Mutating an antibody Fv against a UVR domain-containing protein

The binder covers a mostly helical surface on a UVR domain-containing protein from Eubacteriales. Two helical stretches present hydrophobic side chains among basic and polar ones, and a short loop at the C-terminus completes the site. All structures and binding outcomes here come from computer prediction, and none has been measured in an experiment.

The target sequence, possibly one domain of the protein, is: MRAKEKEDIRKRISAINTARIASFSAGGLPVKNMDEEKGFAVGQIRVLHREMKEAIKKEDYEGAALIRNTIQVWAKKLGEN

The starting Fv is: VH: QVQLVQSGAEVKKPGSSVKVSCKASGGEFFLFIISWVRQAPGQGLEWMGWIFLLWDKTNYAQKFQGRVIITADESSNTAYMELNSLKSEDTAVYYCAKLQISRITPDVNFHDASFAIWGQGTMVTVSS VL: DIVLTQTPLSLPVSLGDQASISCRSSQSLLDSKGNNGLHWYLQKPGQSPKLLIYKASNRFSGVPDRFSGSGSGTDFTLKISRVEAEDLGVYFCSQGDGSGTFTFGAGTKLELK

Backbone model:
């Protein structure tokens, strides 16, 4: 599989994940309360942060930027820190 | 609750380097902004720099630019401050502190940021 | 560079006195949202600084209500309604700019007469 073809697949996967986040933000959550919602968001950010660092290590800067944008969506749910 | 525990006191010669550690417990370390502040004997507080772990971003006071390196190891929940080319005037207590911030997004307002949690301090003595 | 000027540099008191400490900024610390980015700390002898007041007037968790902060723009005041022995030490103000650089005042030493 060529590098351009792998990049195209990655972009499609990232778009699907972005759509999942948008649906999640619209209140389709299985969580019961605010503490569980914040805990879920922290978990998502932790995974995405790890993935962003791996993307940077592999010099996949476009992928890292997409992950960074996704982290910002979740980060807005946490508020004050 | 969030706590910051620093490495022990150090005695250094002029021209050497020191690396002070700051281990966090409680909270989510990868979301923190860890700042370093020093205090020379009998003097006031001097901000040195911070690291925002989530975004892998650092900021240094102009005075220390080129001599200070702030890093973190997320696997050990530990931040580090390395100060190079030590001089006798670098003799001070070095504190790490967690900033209290209004948000963790990249547009965080540092105008609102305060030094909410402090480590116990690390004395660094640079003997001539 | 934003300079914070604290007065007095030394404030002798008796226990039970009211104490008032001033911090003056070389530039306005009032942002467009109406928040004043001025914060107060106490450093007791041999201890780390501790946050007392953030954003000019908000008491940090666990801070007694005898501490209050006021002021806006360039002139800020920290008041202690009745000084207790545990309040003795050095008080600092701080500010942060929008780029994330910080400065402190030189400190005010609260000490017994």
């Amino acid at each position: 599989m060529r590098a351009k073809e792998k990049e195209d697949i990655r972009k499609r996967i990232s778009a699907i994940n972005t759509a999942r986040i948008a649906s999640f933000s619209a209140g389709g959550l299985p969580v019961k309360n605010m503490d569980e919602e914040k805990g879920f968001a922290v978990g998502q950010i932790r995974v995405l942060h790890r993935e962003m660092k791996e993307a940077i290590k592999k010099e996949d800067y476009e992928g890292a930027a997409l992950i960074r944008n996704t982290i910002q969506v979740w980060a807005k749910k946490l508020g004050e820190n | 609750q969030v706590q910051l525990v620093q490495s022990g006191a150090e005695v250094k010669k002029p021209g050497s380097s020191v690396k002070v550690s700051c281990k966090a417990s409680g909270g989510e370390f990868f979301l923190f902004i860890i700042s370093w502040v020093r205090q020379a004997p009998g003097q006031g507080l001097e901000w040195m720099g911070w690291i925002f772990l989530l975004w892998d971003k650092t900021n240094y006071a102009q005075k220390f630019q080129g001599r200070v390196i702030i890093t973190a190891d997320e696997s050990s929940n530990t931040a580090y401050m390395e100060l190079n080319s030590l001089k006798s005037e670098d003799t001070a207590v070095y504190y790490c502190a967690k900033l209290q911030i209004s948000r963790i997004t990249p547009d965080v307002n540092f105008h609102d940021a305060s030094f909410a949690i402090w480590g116990q301090g690390t004395m660094v003595t640079v003997s001539s | 560079d934003i300079v914070l000027t604290q007065t007095p540099l030394s404030l002798p008191v008796s226990l039970g006195d009211q104490a008032s400490i001033s911090c003056r900024s070389s530039q306005s610390l009032l942002d467009s949202k109406g928040n004043n980015g001025l914060h107060w700390y106490l450093q007791k002898p041999g201890q780390s600084p501790k946050l007392l007041i953030y954003k000019a007037s908000n008491r940090f968790s666990g801070v007694p209500d005898r501490f209050s902060g006021s002021g806006s723009g360039t002139d800020f005041t920290l008041k202690i309604s009745r000084v207790e022995a545990e309040d003795l030490g050095v008080y600092f103000c701080s500010q942060g700019d929008g780029s994330g650089t910080f400065t402190f005042g030189a400190g005010t030493k609260l000490e017994l007469k």

Numbering runs sequentially along each chain. Binder residues are marked VH or VL, and unmarked residues are the target's. Each variant is built on the template, the best design so far, and compared with it.

If the binder carried VH serine 102 to histidine, would it bind more strongly? No, binding is predicted to weaken. In CDR-H3, VH Ser102 makes a backbone-to-backbone hydrogen bond with the target's Glu80. The variant has no reliable pose, perhaps because a bulky ring crowds this close approach of the two chains.

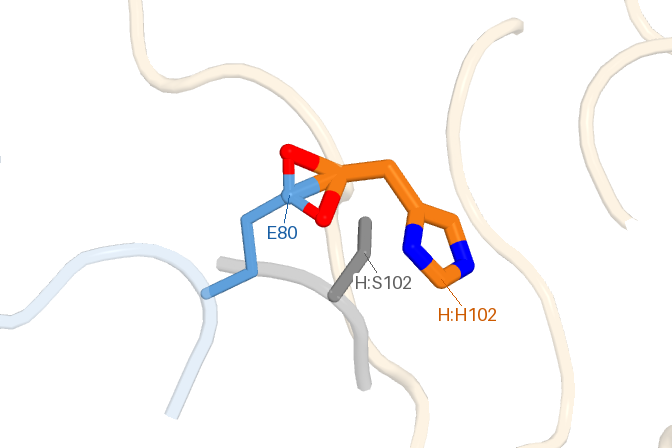
VH serine 102 to histidine is shown near Glu80, with the old side chain gray, the new one orange and target residues blue. In every panel, a dashed line is a polar contact in that particular model; the description keeps to bonds found in a majority of the models.

Could VH leucine 31 to tyrosine boost affinity? No, it likely reduces it. VH Leu31, in CDR-H1, has a backbone hydrogen bond to the target's terminal Asn81. Tyrosine offers the same backbone, yet the complex becomes uncertain, suggesting that its larger side chain fits poorly.

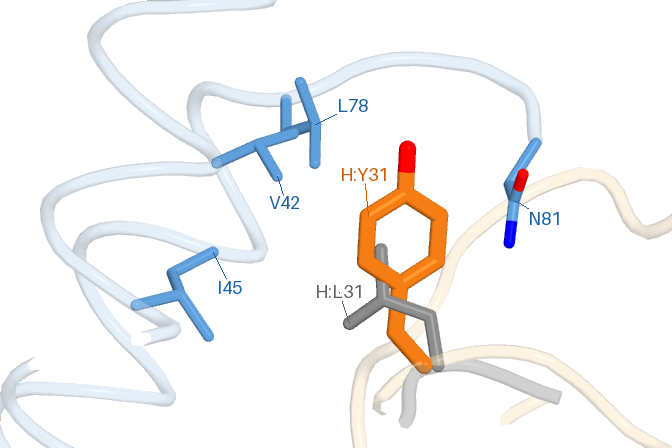
VH leucine 31 to tyrosine is shown with the target's Val42, Ile45, Leu78 and Asn81.

What are VH glutamate 28 to aspartate and VH leucine 54 to asparagine likely to do together? Likely diminish binding sharply. VH Glu28, in CDR-H1, rests on Val42 and forms a salt bridge with Arg46. VH Leu54, in CDR-H2, nestles against Ile45, His49 and Ile71, with a backbone hydrogen bond to His49. No convincing pose remains. A shorter acid may miss the arginine, and an amide may suit the hydrophobic patch poorly, but the effects cannot be separated.

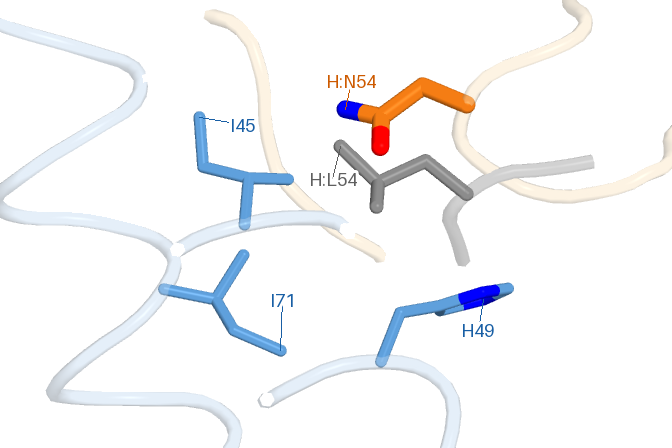
VH leucine 54 to asparagine is shown with the target's Ile45, His49 and Ile71.

With VH tryptophan 55 to alanine, would binding get stronger? No, it is expected to weaken. This CDR-H2 tryptophan lies against Arg68, Ile71 and Gln72. A methyl group probably cannot replace that broad contact, and the variant's placement is unclear.

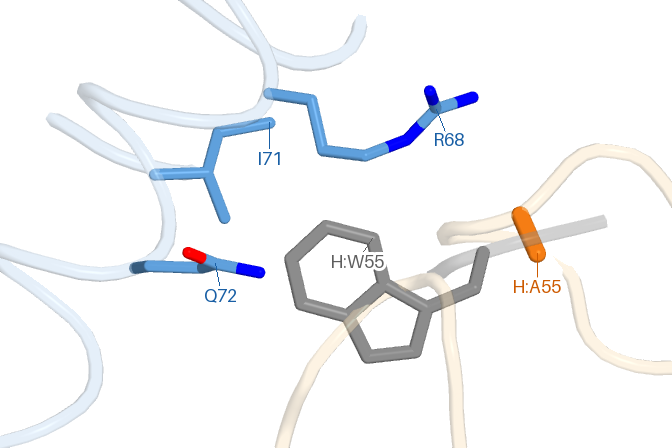
VH tryptophan 55 to alanine is shown with the target's Arg68, Ile71 and Gln72.

Could VH phenylalanine 32 to asparagine improve binding? No, it likely stays level. Both side chains only graze Asn81, so this CDR-H1 position seems to contribute little. The starting design remains the template.

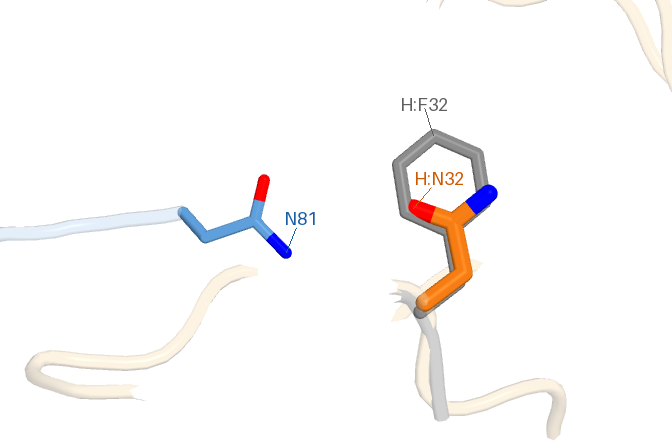
VH phenylalanine 32 to asparagine is shown beside the target's Asn81.

What is VH proline 106 to glutamate likely to do? Likely enhance binding. The CDR-H3 proline simply leans on Gln72. Glutamate forms a salt bridge with Arg68 and a backbone hydrogen bond to Gln72, so an acid appears to suit this basic, polar spot. The variant becomes the template.

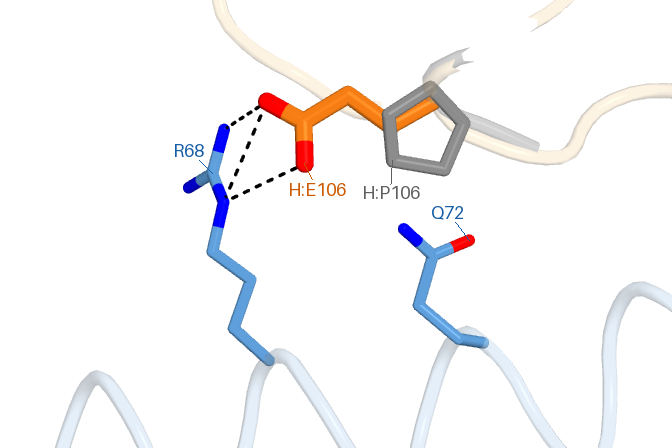
VH proline 106 to glutamate is shown with the target's Arg68 and Gln72.

If the binder carried VH phenylalanine 30 to tyrosine and VH leucine 54 to lysine, would it hold more tightly? No, predicted binding falls steeply. VH Phe30, in CDR-H1, covers Val42, Ile45, Arg46 and His49, sharing part of that surface with VH Leu54. The variant has no dependable pose. Burying a hydroxyl or a charge here could be costly, and either mutation might be responsible.

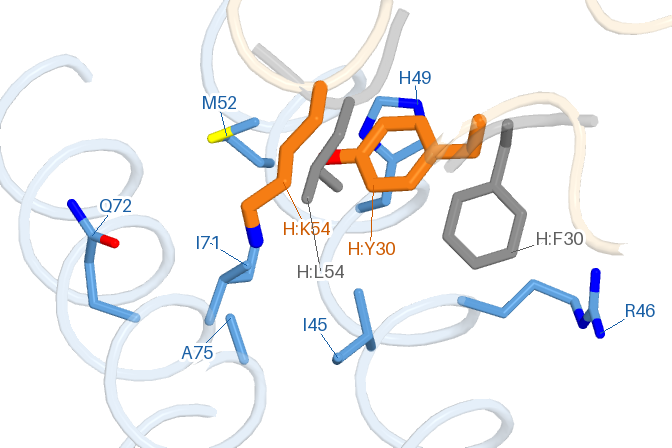
VH phenylalanine 30 to tyrosine and VH leucine 54 to lysine are laid onto the template's pose near the target's Ile45, Arg46, His49 and Ile71.

Could VH leucine 54 to tyrosine with VH tryptophan 55 to tyrosine raise affinity? No, the pair likely reduces it greatly. The original neighbors meet at Ile71 and bridge the two helical stretches. Two tyrosines yield no trustworthy arrangement, possibly because they cannot reproduce that shape.

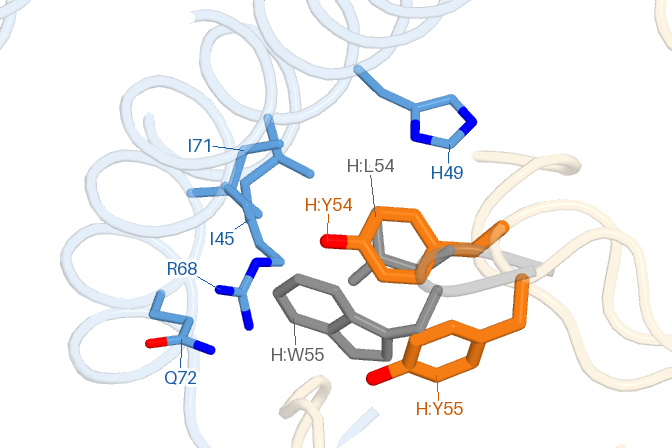
VH leucine 54 to tyrosine and VH tryptophan 55 to tyrosine are shown with the target's Ile45, His49, Arg68, Ile71 and Gln72.

What is VH leucine 54 to tryptophan likely to do? Likely diminish binding severely. Leucine's fit among Ile45, His49 and Ile71 gives way to an unresolved pose. Tryptophan is also hydrophobic, so size and shape seem to matter here too.

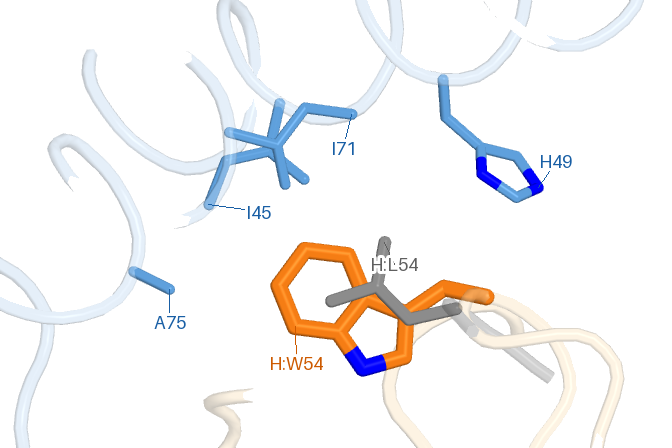
VH leucine 54 to tryptophan is shown with the target's Ile45, His49, Ile71 and Ala75.

Would VH phenylalanine 30 to glutamine with VH isoleucine 101 to leucine strengthen binding? No, it is predicted to be far weaker. The first mutation removes the ring that spans Val42, Ile45, Arg46 and His49. The second reshapes a CDR-H3 residue that presses on Asn81 and pairs with its backbone. The variant cannot be placed with confidence. Losing the ring is a plausible cause, but neither mutation is tested alone.

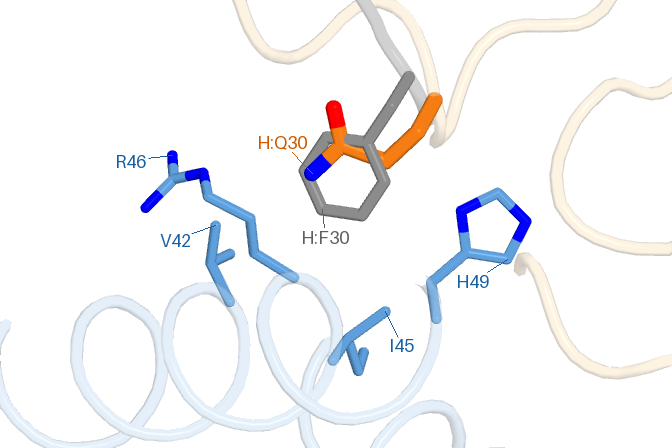
VH phenylalanine 30 to glutamine is shown with the target's Val42, Ile45, Arg46 and His49.

Could VH leucine 54 to tyrosine on its own boost affinity? No, it likely lowers it greatly, again leaving no reliable pose. This mutation is thus enough for a loss like that of the double tyrosine variant. The space by Ile45, His49 and Ile71 may be too tight for an aromatic ring.

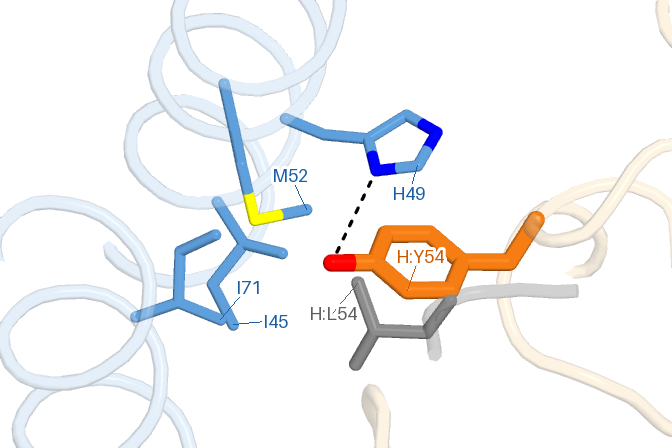
VH leucine 54 to tyrosine is shown with the target's Ile45, His49, Met52 and Ile71.

What is VH glutamine 100 to arginine likely to do? Likely enhance binding. The CDR-H3 glutamine only brushes Glu80 and Asn81, whereas arginine forms a salt bridge with Glu80. Its length and charge seem well matched to the acidic tail. VH Glu106 also gains another hydrogen bond to Gln72. This variant is the new template.

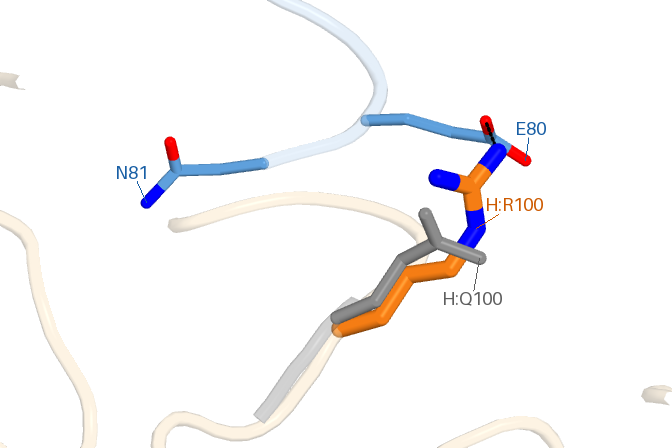
VH glutamine 100 to arginine is shown with the target's Glu80 and Asn81.

If the binder carried VH leucine 99 to alanine and VH serine 102 to threonine, would binding get stronger? No, it is predicted to weaken. In CDR-H3, VH position 99 loses its faint contact with Asn81, while threonine keeps the backbone bond to Glu80. Such small contact changes hardly explain the decline.

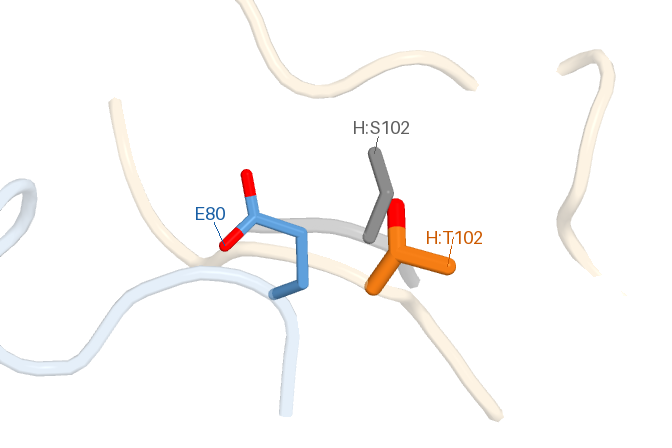
VH serine 102 to threonine is shown beside the target's Glu80.

Could VH leucine 99 to alanine alone improve affinity? No, it likely reduces it. This mutation could therefore account for the previous loss without the threonine. Here alanine skims Asn81 as leucine does, so the contacts offer no explanation. Leucine may help support the loop.

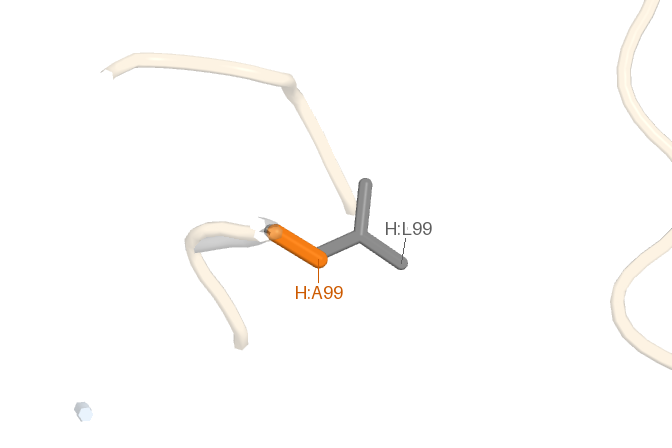
VH leucine 99 to alanine is shown with no target residue close enough to draw.

What are VH isoleucine 33 to threonine and VH arginine 103 to glutamine likely to do? Likely enhance binding. VH position 33, in CDR-H1, has no lasting target contact either way. In CDR-H3, the arginine grazes Gly79 and the glutamine grazes Gly79 and Glu80, while VH Ile101 stops packing against Asn81. These shifts do not explain the gain, and neither mutation can be credited alone. Both enter the template.

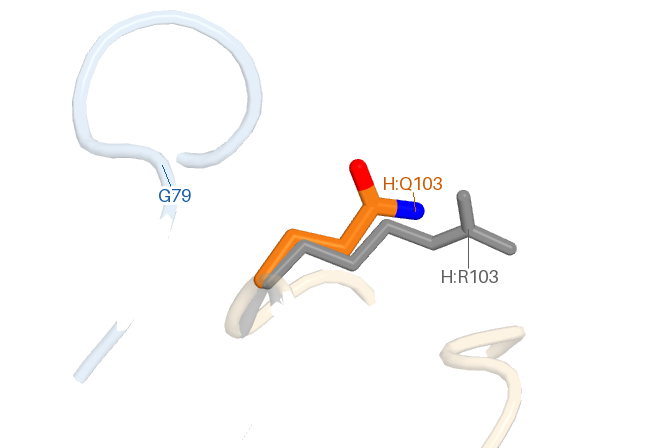
VH arginine 103 to glutamine is shown beside the target's Gly79.

Would VH leucine 54 to arginine with VH isoleucine 101 to phenylalanine tighten binding? No, a large drop is predicted, with no settled pose. Arginine brings bulk and charge to leucine's hydrophobic seat, and phenylalanine could disturb the backbone pairing with Asn81. Earlier results cast suspicion on VH position 54, though both may contribute.

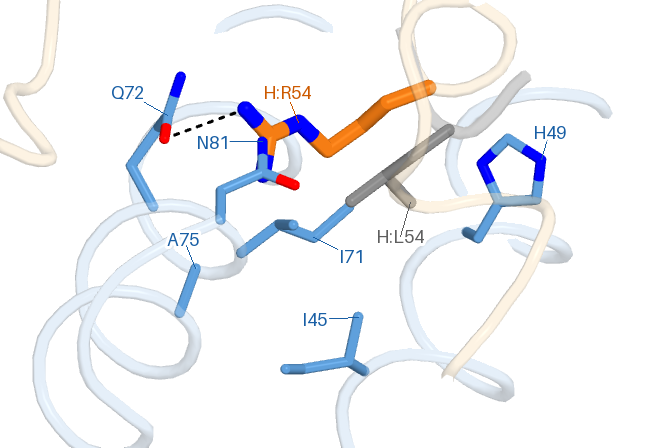
VH leucine 54 to arginine is shown with the target's Ile45, His49, Ile71, Gln72, Ala75 and Asn81.

Could VH lysine 98 to phenylalanine boost affinity? No, it likely reduces it. The lysine, at the base of CDR-H3, has only a marginal contact with Asn81, and phenylalanine has no steady one. That says little about the cause, although losing a positive charge near the acidic tail might matter.

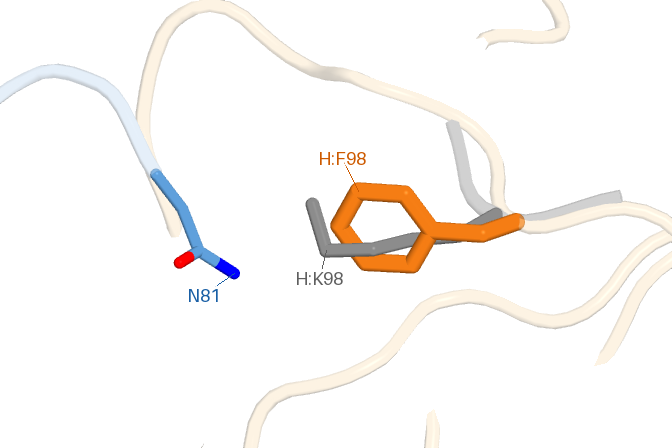
VH lysine 98 to phenylalanine is shown with the target's Asn81.

The best design carries VH isoleucine 33 to threonine, glutamine 100 to arginine, arginine 103 to glutamine and proline 106 to glutamate. It is predicted to bind far better than the start, with moderate confidence in its interface.

Its sequence is: VH: QVQLVQSGAEVKKPGSSVKVSCKASGGEFFLFTISWVRQAPGQGLEWMGWIFLLWDKTNYAQKFQGRVIITADESSNTAYMELNSLKSEDTAVYYCAKLRISQITEDVNFHDASFAIWGQGTMVTVSS VL: DIVLTQTPLSLPVSLGDQASISCRSSQSLLDSKGNNGLHWYLQKPGQSPKLLIYKASNRFSGVPDRFSGSGSGTDFTLKISRVEAEDLGVYFCSQGDGSGTFTFGAGTKLELK

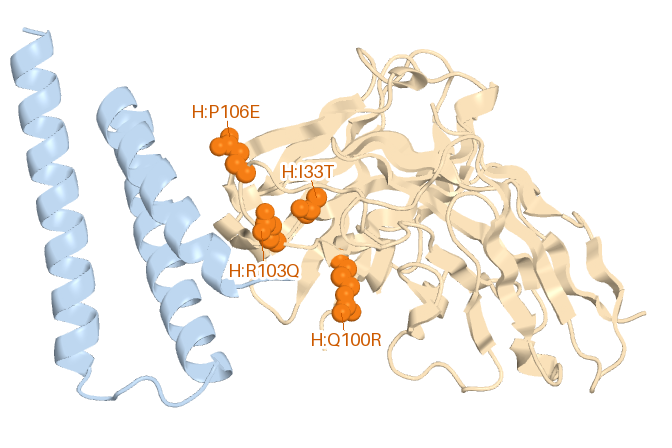
The whole final complex is shown with the target pale blue, the binder pale orange and side chains that differ from the start as orange spheres.

What does this target want from a binder? The predictions favor a closely fitted hydrophobic center: leucine at VH 54 against Ile45, His49 and Ile71, and tryptophan at VH 55 across Arg68, Ile71 and Gln72. VH Phe30 adjoins them, though its role is never tested alone, and VH Ile104 and Thr105 cover the area around Ala75.

Around that center, they favor complementary charges, with glutamate at VH 106 for Arg68 and arginine at VH 100 for Glu80. The best model also pairs VH Glu28 with Arg46, framework VH Glu74 with Lys53, and VL Lys55 with Glu80. Backbone hydrogen bonds from VH Leu31, Ile101 and Ser102 hold the target's tail.

The predictions argue against replacing VH Leu54, since every variant that does so fares far worse. They also disfavor tyrosine at VH 31, histidine at VH 102, phenylalanine at VH 98, and trimming VH Trp55 or Leu99 to alanine.